Designing a minibinder against ribonuclease VapC

The target is ribonuclease VapC from Acidobacteriota: MRAAARHAASTRRPRATLNPERRIMAIRVIDTDVWSYIYKSRDEGKLYQPHLFGNILVISFQTQAELIRWALSASWSPRRRQHLELRLGKYVVEYSSYALSLHWAEVMESARRNGRPIVAADAWIAATALYLGAPLITHNKTDFVGVDGLAVISEA

The starting design is a 64-residue minibinder: MSKEEIDFAKKKAIRKFLEFLSKQVTDEELLKMIAEIMDAIDNGDDLETIEDKLNKLLDKMDEN

Modelled complex:
Amino acid sequence: MRAAARHAASTRRPRATLNPERRIMAIRVIDTDVWSYIYKSRDEGKLYQPHLFGNILVISFQTQAELIRWALSASWSPRRRQHLELRLGKYVVEYSSYALSLHWAEVMESARRNGRPIVAADAWIAATALYLGAPLITHNKTDFVGVDGLAVISEA
Amino acid sequence: MSKEEIDFAKKKAIRKFLEFLSKQVTDEELLKMIAEIMDAIDNGDDLETIEDKLNKLLDKMDEN
């Protein structure tokens, strides 16, 4: 981790500033779409860098599976798959557990009751954010509007 | 979800991050600091204590 600039320049957003006296790394859960934009060096991905820099980045096991599937579907070479693995190494992967499954069930029920159903894959990602008490960073915030208690950061 | 549940999940995520970091670092002082934080997590120290130790580690890593 190269950290010298992490605490300073990336926090110049118009939103609420971090409390500089605490210097606490925050946890951020990254949706597959944002991860992909960053990996592909898309302009959309650049919008998210200030939310990621200096923080502990988490992805759901669901996102990990989607990215592995992507590499398989695109018939990536072993070298390109190794590159993906190195890039994924910058993220903590949250695997399933009874506690995460409980959050998943609560997410699915919350979205249903609110009339904004969520697909099961997205529910795992939302559950990861709720389990960690951390914001979800996504470019598709409307997919998550039915989820009670979910903090969402989106540049869409 | 209760504060204790969230704190447990955060400590677990921090521990996983430290496990990854320990594989990337060769500096013996940094490795000792990482191990001490992981031990504090395993010993049940509260989240505020863990976060303070983590910030000191990151400050040390920033001294180039």

Binder helix 1 lies across a largely hydrophobic target surface that includes Ile27, Ile56, Val92, Tyr131 and Leu132, with the acidic Glu94 nearby. Binder helix 3 meets a target loop carrying Arg23, Ile24 and Met25. All structures and outcomes here come from computational predictions of the interface, not from measurements. Each round mutates the best design so far, and its mutations are carried forward only if the variant ranks better.

Round 1. K12G, I14A, K16L and N55Y together come out behind in the prediction. In the starting design, binder Lys12 and Lys16 form salt bridges with target Glu94, which glycine and leucine cannot do. That loss may contribute, but the variant cannot be placed reliably on the target, so its contacts are unknown.

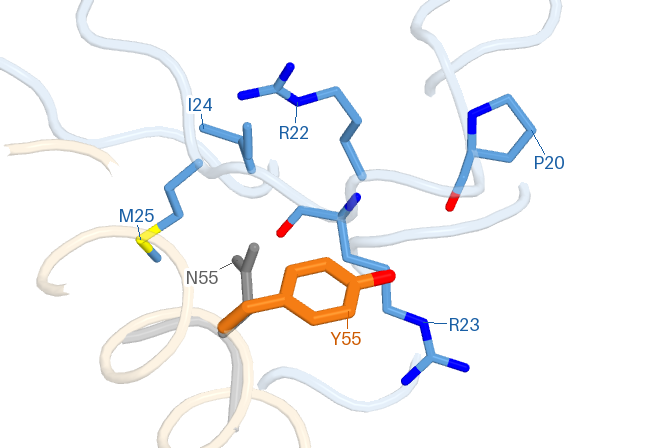
N55Y, overlaid on the earlier pose near target Arg23, Ile24 and Met25, with the old side chain gray, the new one orange and target residues blue. In every panel, a dashed line is a polar contact in that particular model; some don't hold up in repeat predictions, and the text doesn't count them.

Round 2. F17Q with L54P ranks worse. Binder Phe17 originally rests against target Met25 and Ile56, and binder Leu54 against the same methionine. No trustworthy pose emerges, but glutamine plausibly suits this nonpolar patch poorly, and proline may distort helix 3.

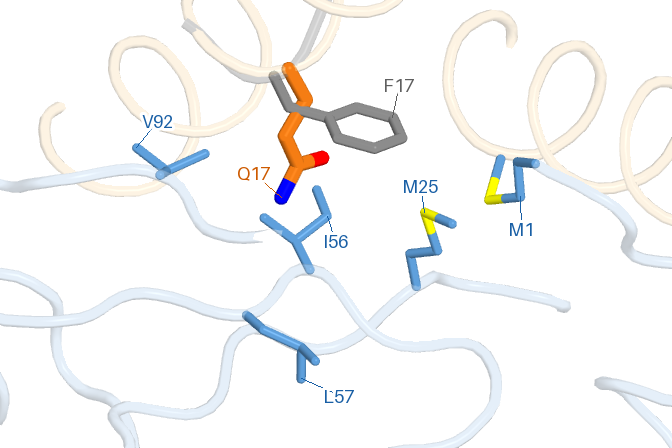
F17Q, overlaid on the earlier pose near target Met25, Ile56 and Val92.

Round 3. K16R and F17M are predicted to be deleterious. The pair preserves the positive charge that faced target Glu94 and the hydrophobicity that faced target Met25 and Ile56, yet the binder's placement becomes uncertain. Side-chain shape may therefore matter at one or both positions.

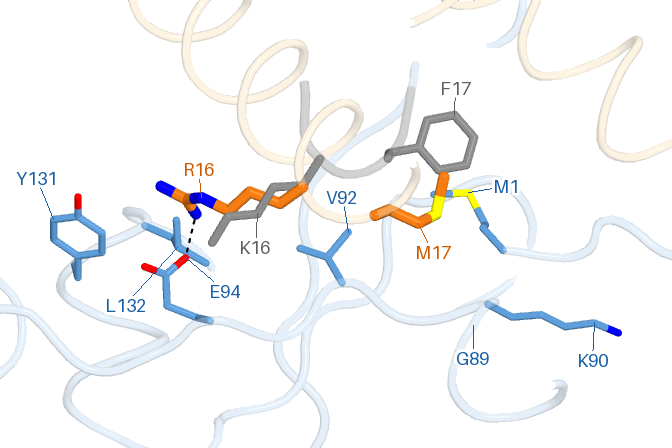
K16R and F17M, with target Val92, Glu94 and Leu132.

Round 4. N55Q plus D62W ranks worse, so the starting design stands. Binder Asn55 only grazes the target loop from Arg22 to Met25, and binder Asp62 has no lasting partner. With no dependable pose for the variant, the contacts do not explain the result.

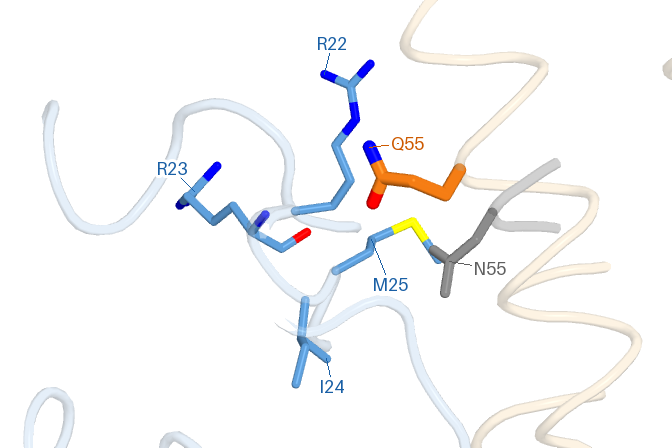
N55Q beside target Arg22, Arg23, Ile24 and Met25.

Round 5. A13V and N55Q come out far ahead in the prediction, and both are kept. Binder Ala13 scarcely reaches the target, whereas Val13 nestles among target Ile27, Val58, Val92 and Leu132, apparently filling a hydrophobic hollow. Binder Gln55, longer than asparagine, hydrogen-bonds to the backbone of target Met25. Either gain could outweigh what is lost: binder Ala9's contact with target Leu132, and binder Lys16's hydrogen bond to the backbone of target Val93.

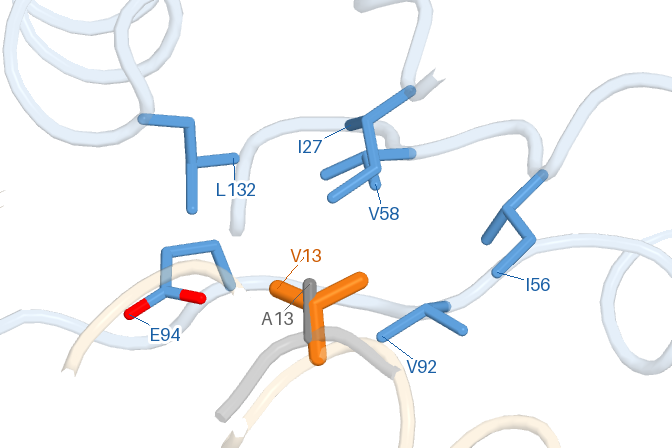
A13V among target Ile27, Val58, Val92 and Leu132.

Round 6. K12Q with K56A is predicted to be neutral. Binder residue 12 gives up the hydrogen bond it now makes to target Tyr131, while residue 56 has no stable contact in either form. The binder shifts and its Lys16 gains a salt bridge with target Glu94, perhaps compensating.

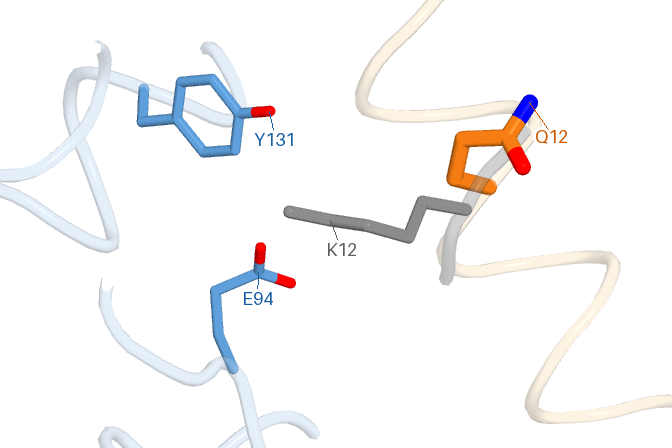
K12Q near target Glu94 and Tyr131.

Round 7. E5K and L58I leave the ranking about the same. The charge reversal at binder position 5 involves no persistent contact, and Ile58 lies against target Met25 as leucine did. A new hydrogen bond from binder Gln55 to the backbone of target Arg23 brings no evident advantage.

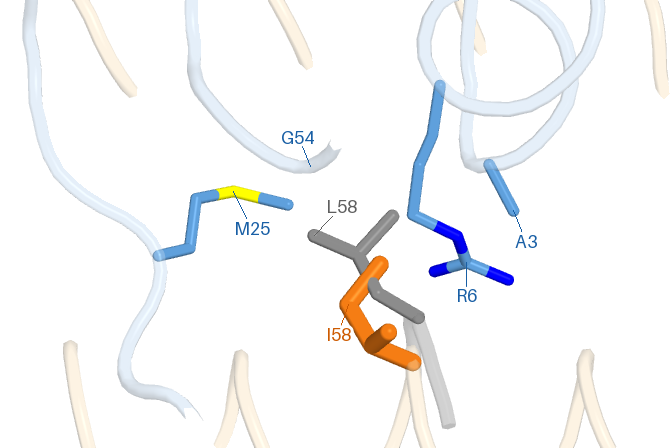
L58I with target Ala3, Arg6 and Met25.

Round 8. F20Y and L58D are predicted to stabilize the complex and are carried forward. Where binder Phe20 only brushed target Gly89, Tyr20 settles against Gly89 and Lys90, possibly helped by its extra reach. Binder Asp58 still touches target Met25 despite its charge. The pose also moves, and binder Lys12 loses its hydrogen bond to target Tyr131, so the cause remains open.

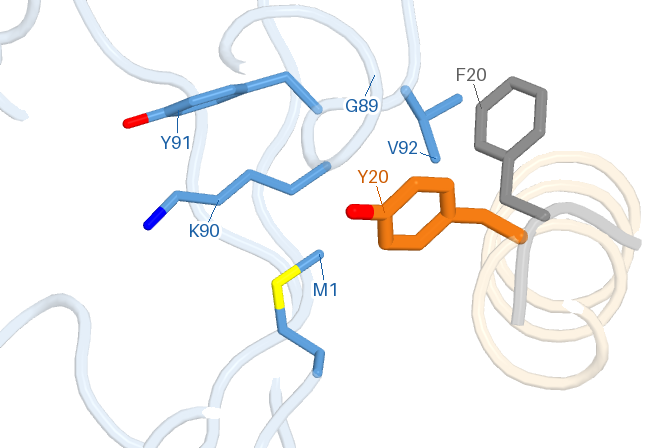
F20Y beside target Gly89, Lys90 and Val92.

Round 9. A9M with Q55D ranks worse. Binder Met9 meets target Tyr131 as alanine did, but Asp55 loses the hydrogen bond that Gln55 now makes to the backbone of target Arg23. Aspartate is shorter and lacks an amide donor, which may explain the decline despite a new contact between binder Lys10 and target Gly133.

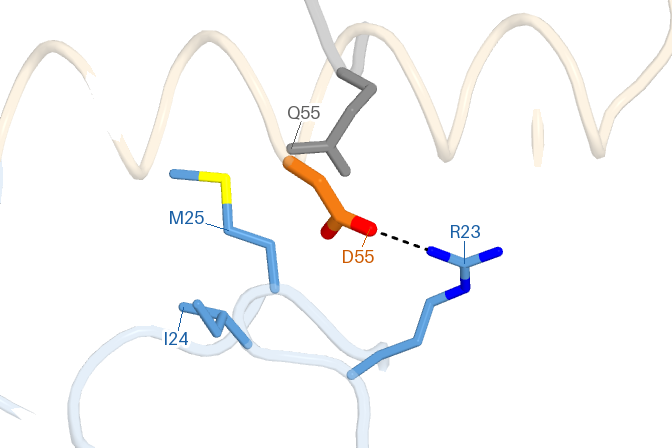
Q55D beside target Arg23, Ile24 and Met25.

Round 10. V13I and K16N are predicted to destabilize the complex. Binder Ile13 touches the same hydrophobic cluster as valine, and Asn16 stays against target Val92, so the contacts offer no clear cause. Isoleucine might crowd the hollow, or removing lysine's charge might weaken attraction to target Glu94.

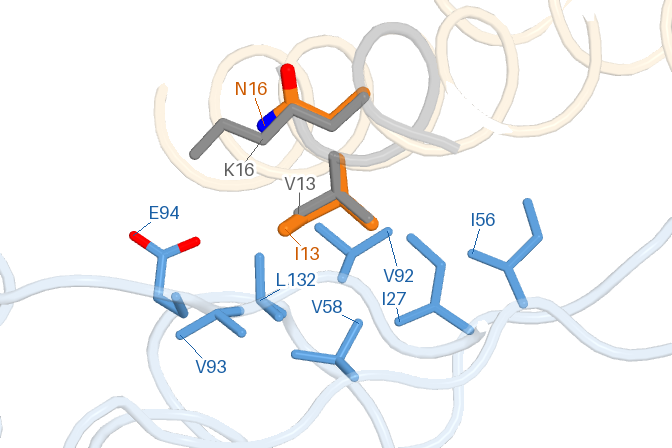
V13I and K16N, with target Ile27, Val58, Val92, Glu94 and Leu132.

Round 11. A9V and Q55N come out behind in the prediction. Binder Val9 adds contact with target Leu132, but binder Val13 loses target Val58, suggesting that bulk one helical turn away unseats it. Binder Asn55 leans on target Ile24 and lacks glutamine's hydrogen bond to the Arg23 backbone, another possible cost.

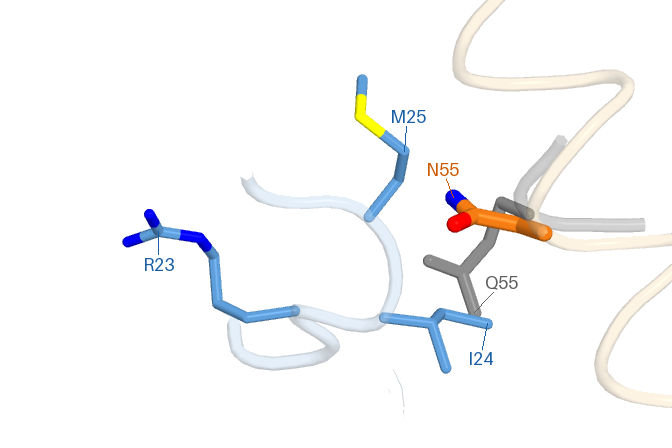
Q55N with target Arg23, Ile24 and Met25.

Round 12. M1S, K12Q, T26S and K53M are predicted to be beneficial, and all enter the best design so far. Binder Met1 lay against target His103 and Tyr131, which Ser1 only skims; the other mutated positions have no regular partner before or after. Binder Glu5 now reaches target Tyr131, and binder Ile6 reaches target Gly133. A smaller first residue may let helix 1 settle, though no variant tests this alone.

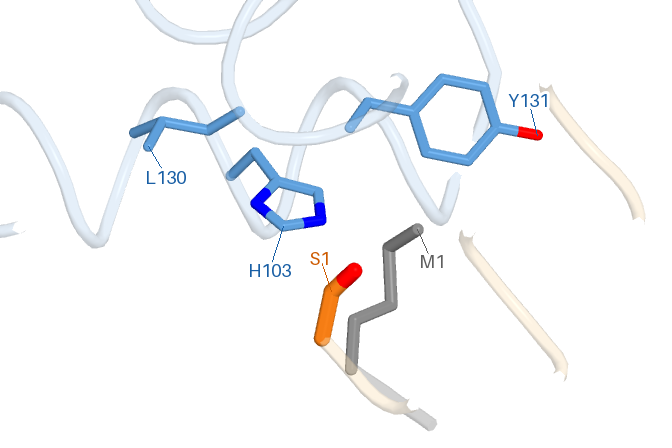
M1S near target His103, Leu130 and Tyr131.

Round 13. Y20S, D58F, D59N and N64F make little difference to the ranking. Binder Ser20 largely surrenders tyrosine's contact with target Gly89 and Lys90, while binder Asn59 and Phe64 make only glancing contacts. Binder Phe58 offers target Met25 a more hydrophobic neighbor than aspartate, which may offset the loss.

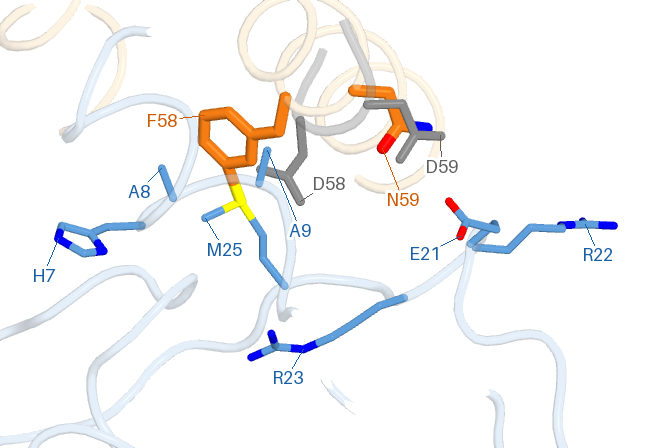
D58F and D59N, with target Ala9, Glu21 and Met25.

Round 14. For E5R with N64E, the prediction is neutral. Binder Arg5 stays against target Tyr131 but lacks glutamate's hydrogen bond to target His103, and binder Ile6 leaves target Gly133. Binder residue 64 remains unengaged. The lost contacts appear dispensable here.

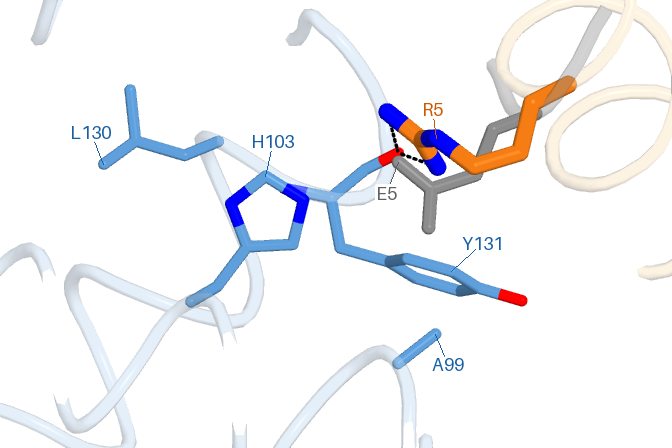
E5R near target His103 and Tyr131.

Round 15. D59M and D62E rank about level with the best design so far. Binder Asp62 forms salt bridges with target Arg2 and Arg12; in a shifted pose, Glu62 pairs with target Arg6 instead. Binder Asp58 gains contact with target Ile24, and binder residue 59 stays free. One acid-arginine pairing seems able to replace another.

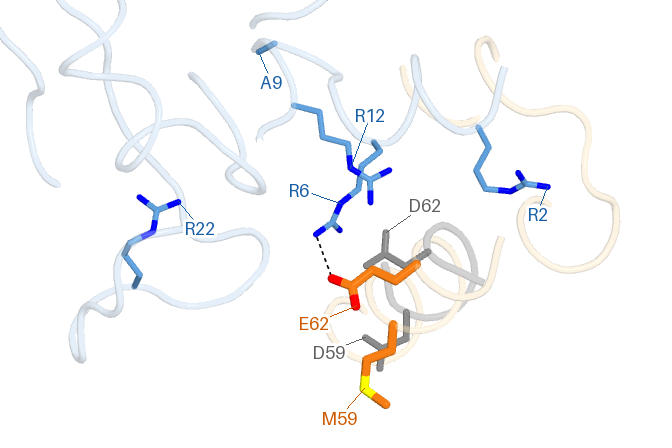
D62E and D59M, with target Arg2, Arg6 and Arg12.

Round 16. A9T with L21I is predicted to be deleterious. Binder Thr9 retains target Tyr131 and Leu132, but binder Glu5 slips off Tyr131 and binder Val13 loses target Val58. As in round 11, a β-branched residue at position 9 may disturb its neighbors. Binder Ile21 also loses leucine's contact with target Ala5, so either mutation could be responsible.

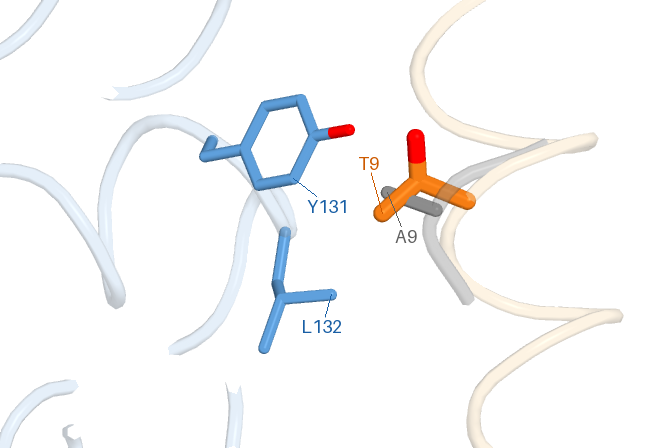
A9T beside target Tyr131 and Leu132.

Round 17. F17V and L30W rank worse. Binder Val17 keeps target Ile56 but no longer reaches Met25, probably because it is too short to span both. The binder moves, its Tyr20 parts from target Lys90, and its Trp30 lacks even leucine's faint contact with target Met1.

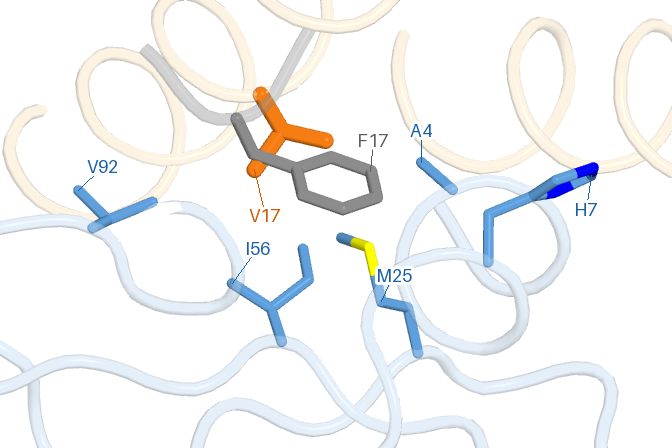
F17V with target Met25, Ile56 and Val92.

Round 18. E5F, F8H, K10R and F17G come out far behind in the prediction. Binder Gly17 has no ring to cover target Met25 and Ile56, Phe5 loses target His103 and Tyr131, and His8 loses a marginal touch on Tyr131. As the pose changes, binder Val13 leaves target Val58 and Val92. Binder Arg10 gains hydrogen bonds to the backbone of target Leu132 and Gly133, and binder Ile14 meets target Ile27 and Ile56, but these apparently cannot replace the lost packing.

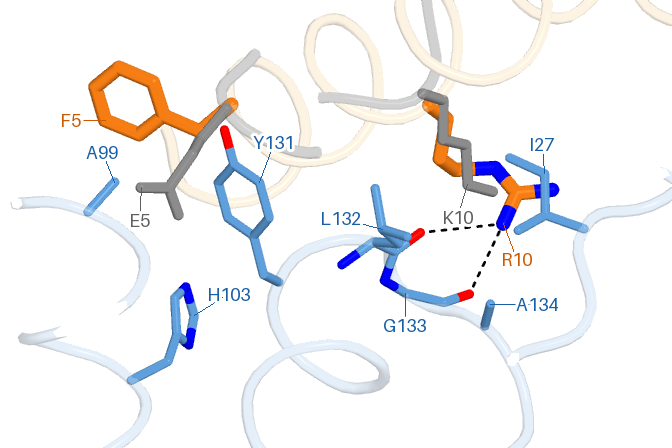
K10R and E5F, with target Ile27, His103, Tyr131, Leu132 and Gly133.

Round 19. F17G with M61Q is predicted to destabilize the complex greatly. Glycine again gives up the packing against target Met25 and Ile56, while binder Gln61 loses methionine's contact with target Ala5. The binder repositions, gaining contacts through its Lys10 and Ile14 but drawing its Val13 away from target Val58. The large declines in both glycine variants implicate the missing ring, although F17G is never tested alone.

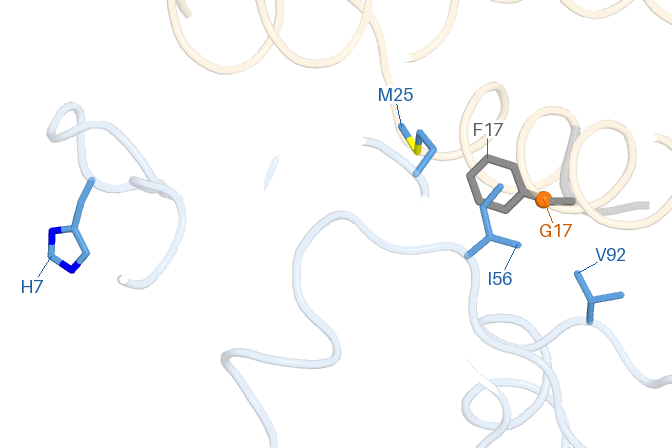
F17G with target His7, Met25, Ile56 and Val92.

The best design overall comes from round 12 and carries M1S, K12Q, A13V, F20Y, T26S, K53M, N55Q and L58D. It ranks far better than the start, and its interface is predicted with confidence.

Its sequence is: SSKEEIDFAKKQVIRKFLEYLSKQVSDEELLKMIAEIMDAIDNGDDLETIEDMLQKLDDKMDEN

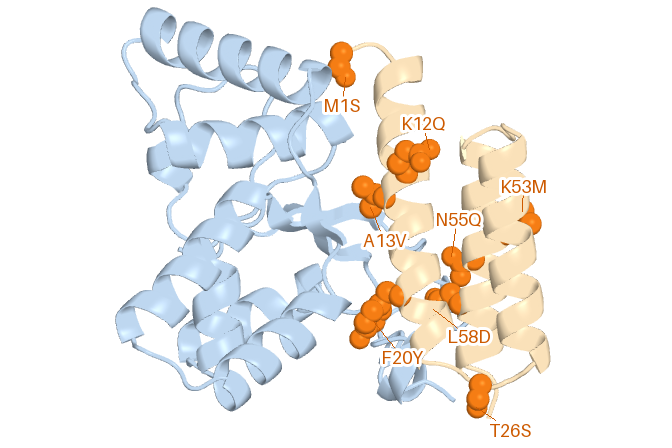
The final complex, with the target pale blue, the binder pale orange and side chains that differ from the start as orange spheres.

Against this target, the predictions favor a closely fitted hydrophobic face on binder helix 1, although individual roles are inferred from combined mutations. They favor valine at binder position 13, among target Ile27, Val58, Val92 and Leu132, and phenylalanine at 17, spanning target Met25 and Ile56. Around this center, the preferred binder residues are a small Ala9 against target Tyr131 and Leu132, Lys16 over target Val92, Tyr20 against target Gly89 and Lys90, and Leu21 against target Ala5.

On helix 3, the predictions favor Gln55, whose amide can reach the target loop's backbone, with binder Leu54 and Met61 retained against target Met25 and Ala5, respectively. Binder position 58 accepts varied side chains, and either acidic residue at 62 finds a target arginine. The changes to avoid, by these predictions, are replacing binder Phe17 (above all with glycine), enlarging Ala9 or Val13, exchanging Lys16, shortening Gln55 and placing proline within helix 3.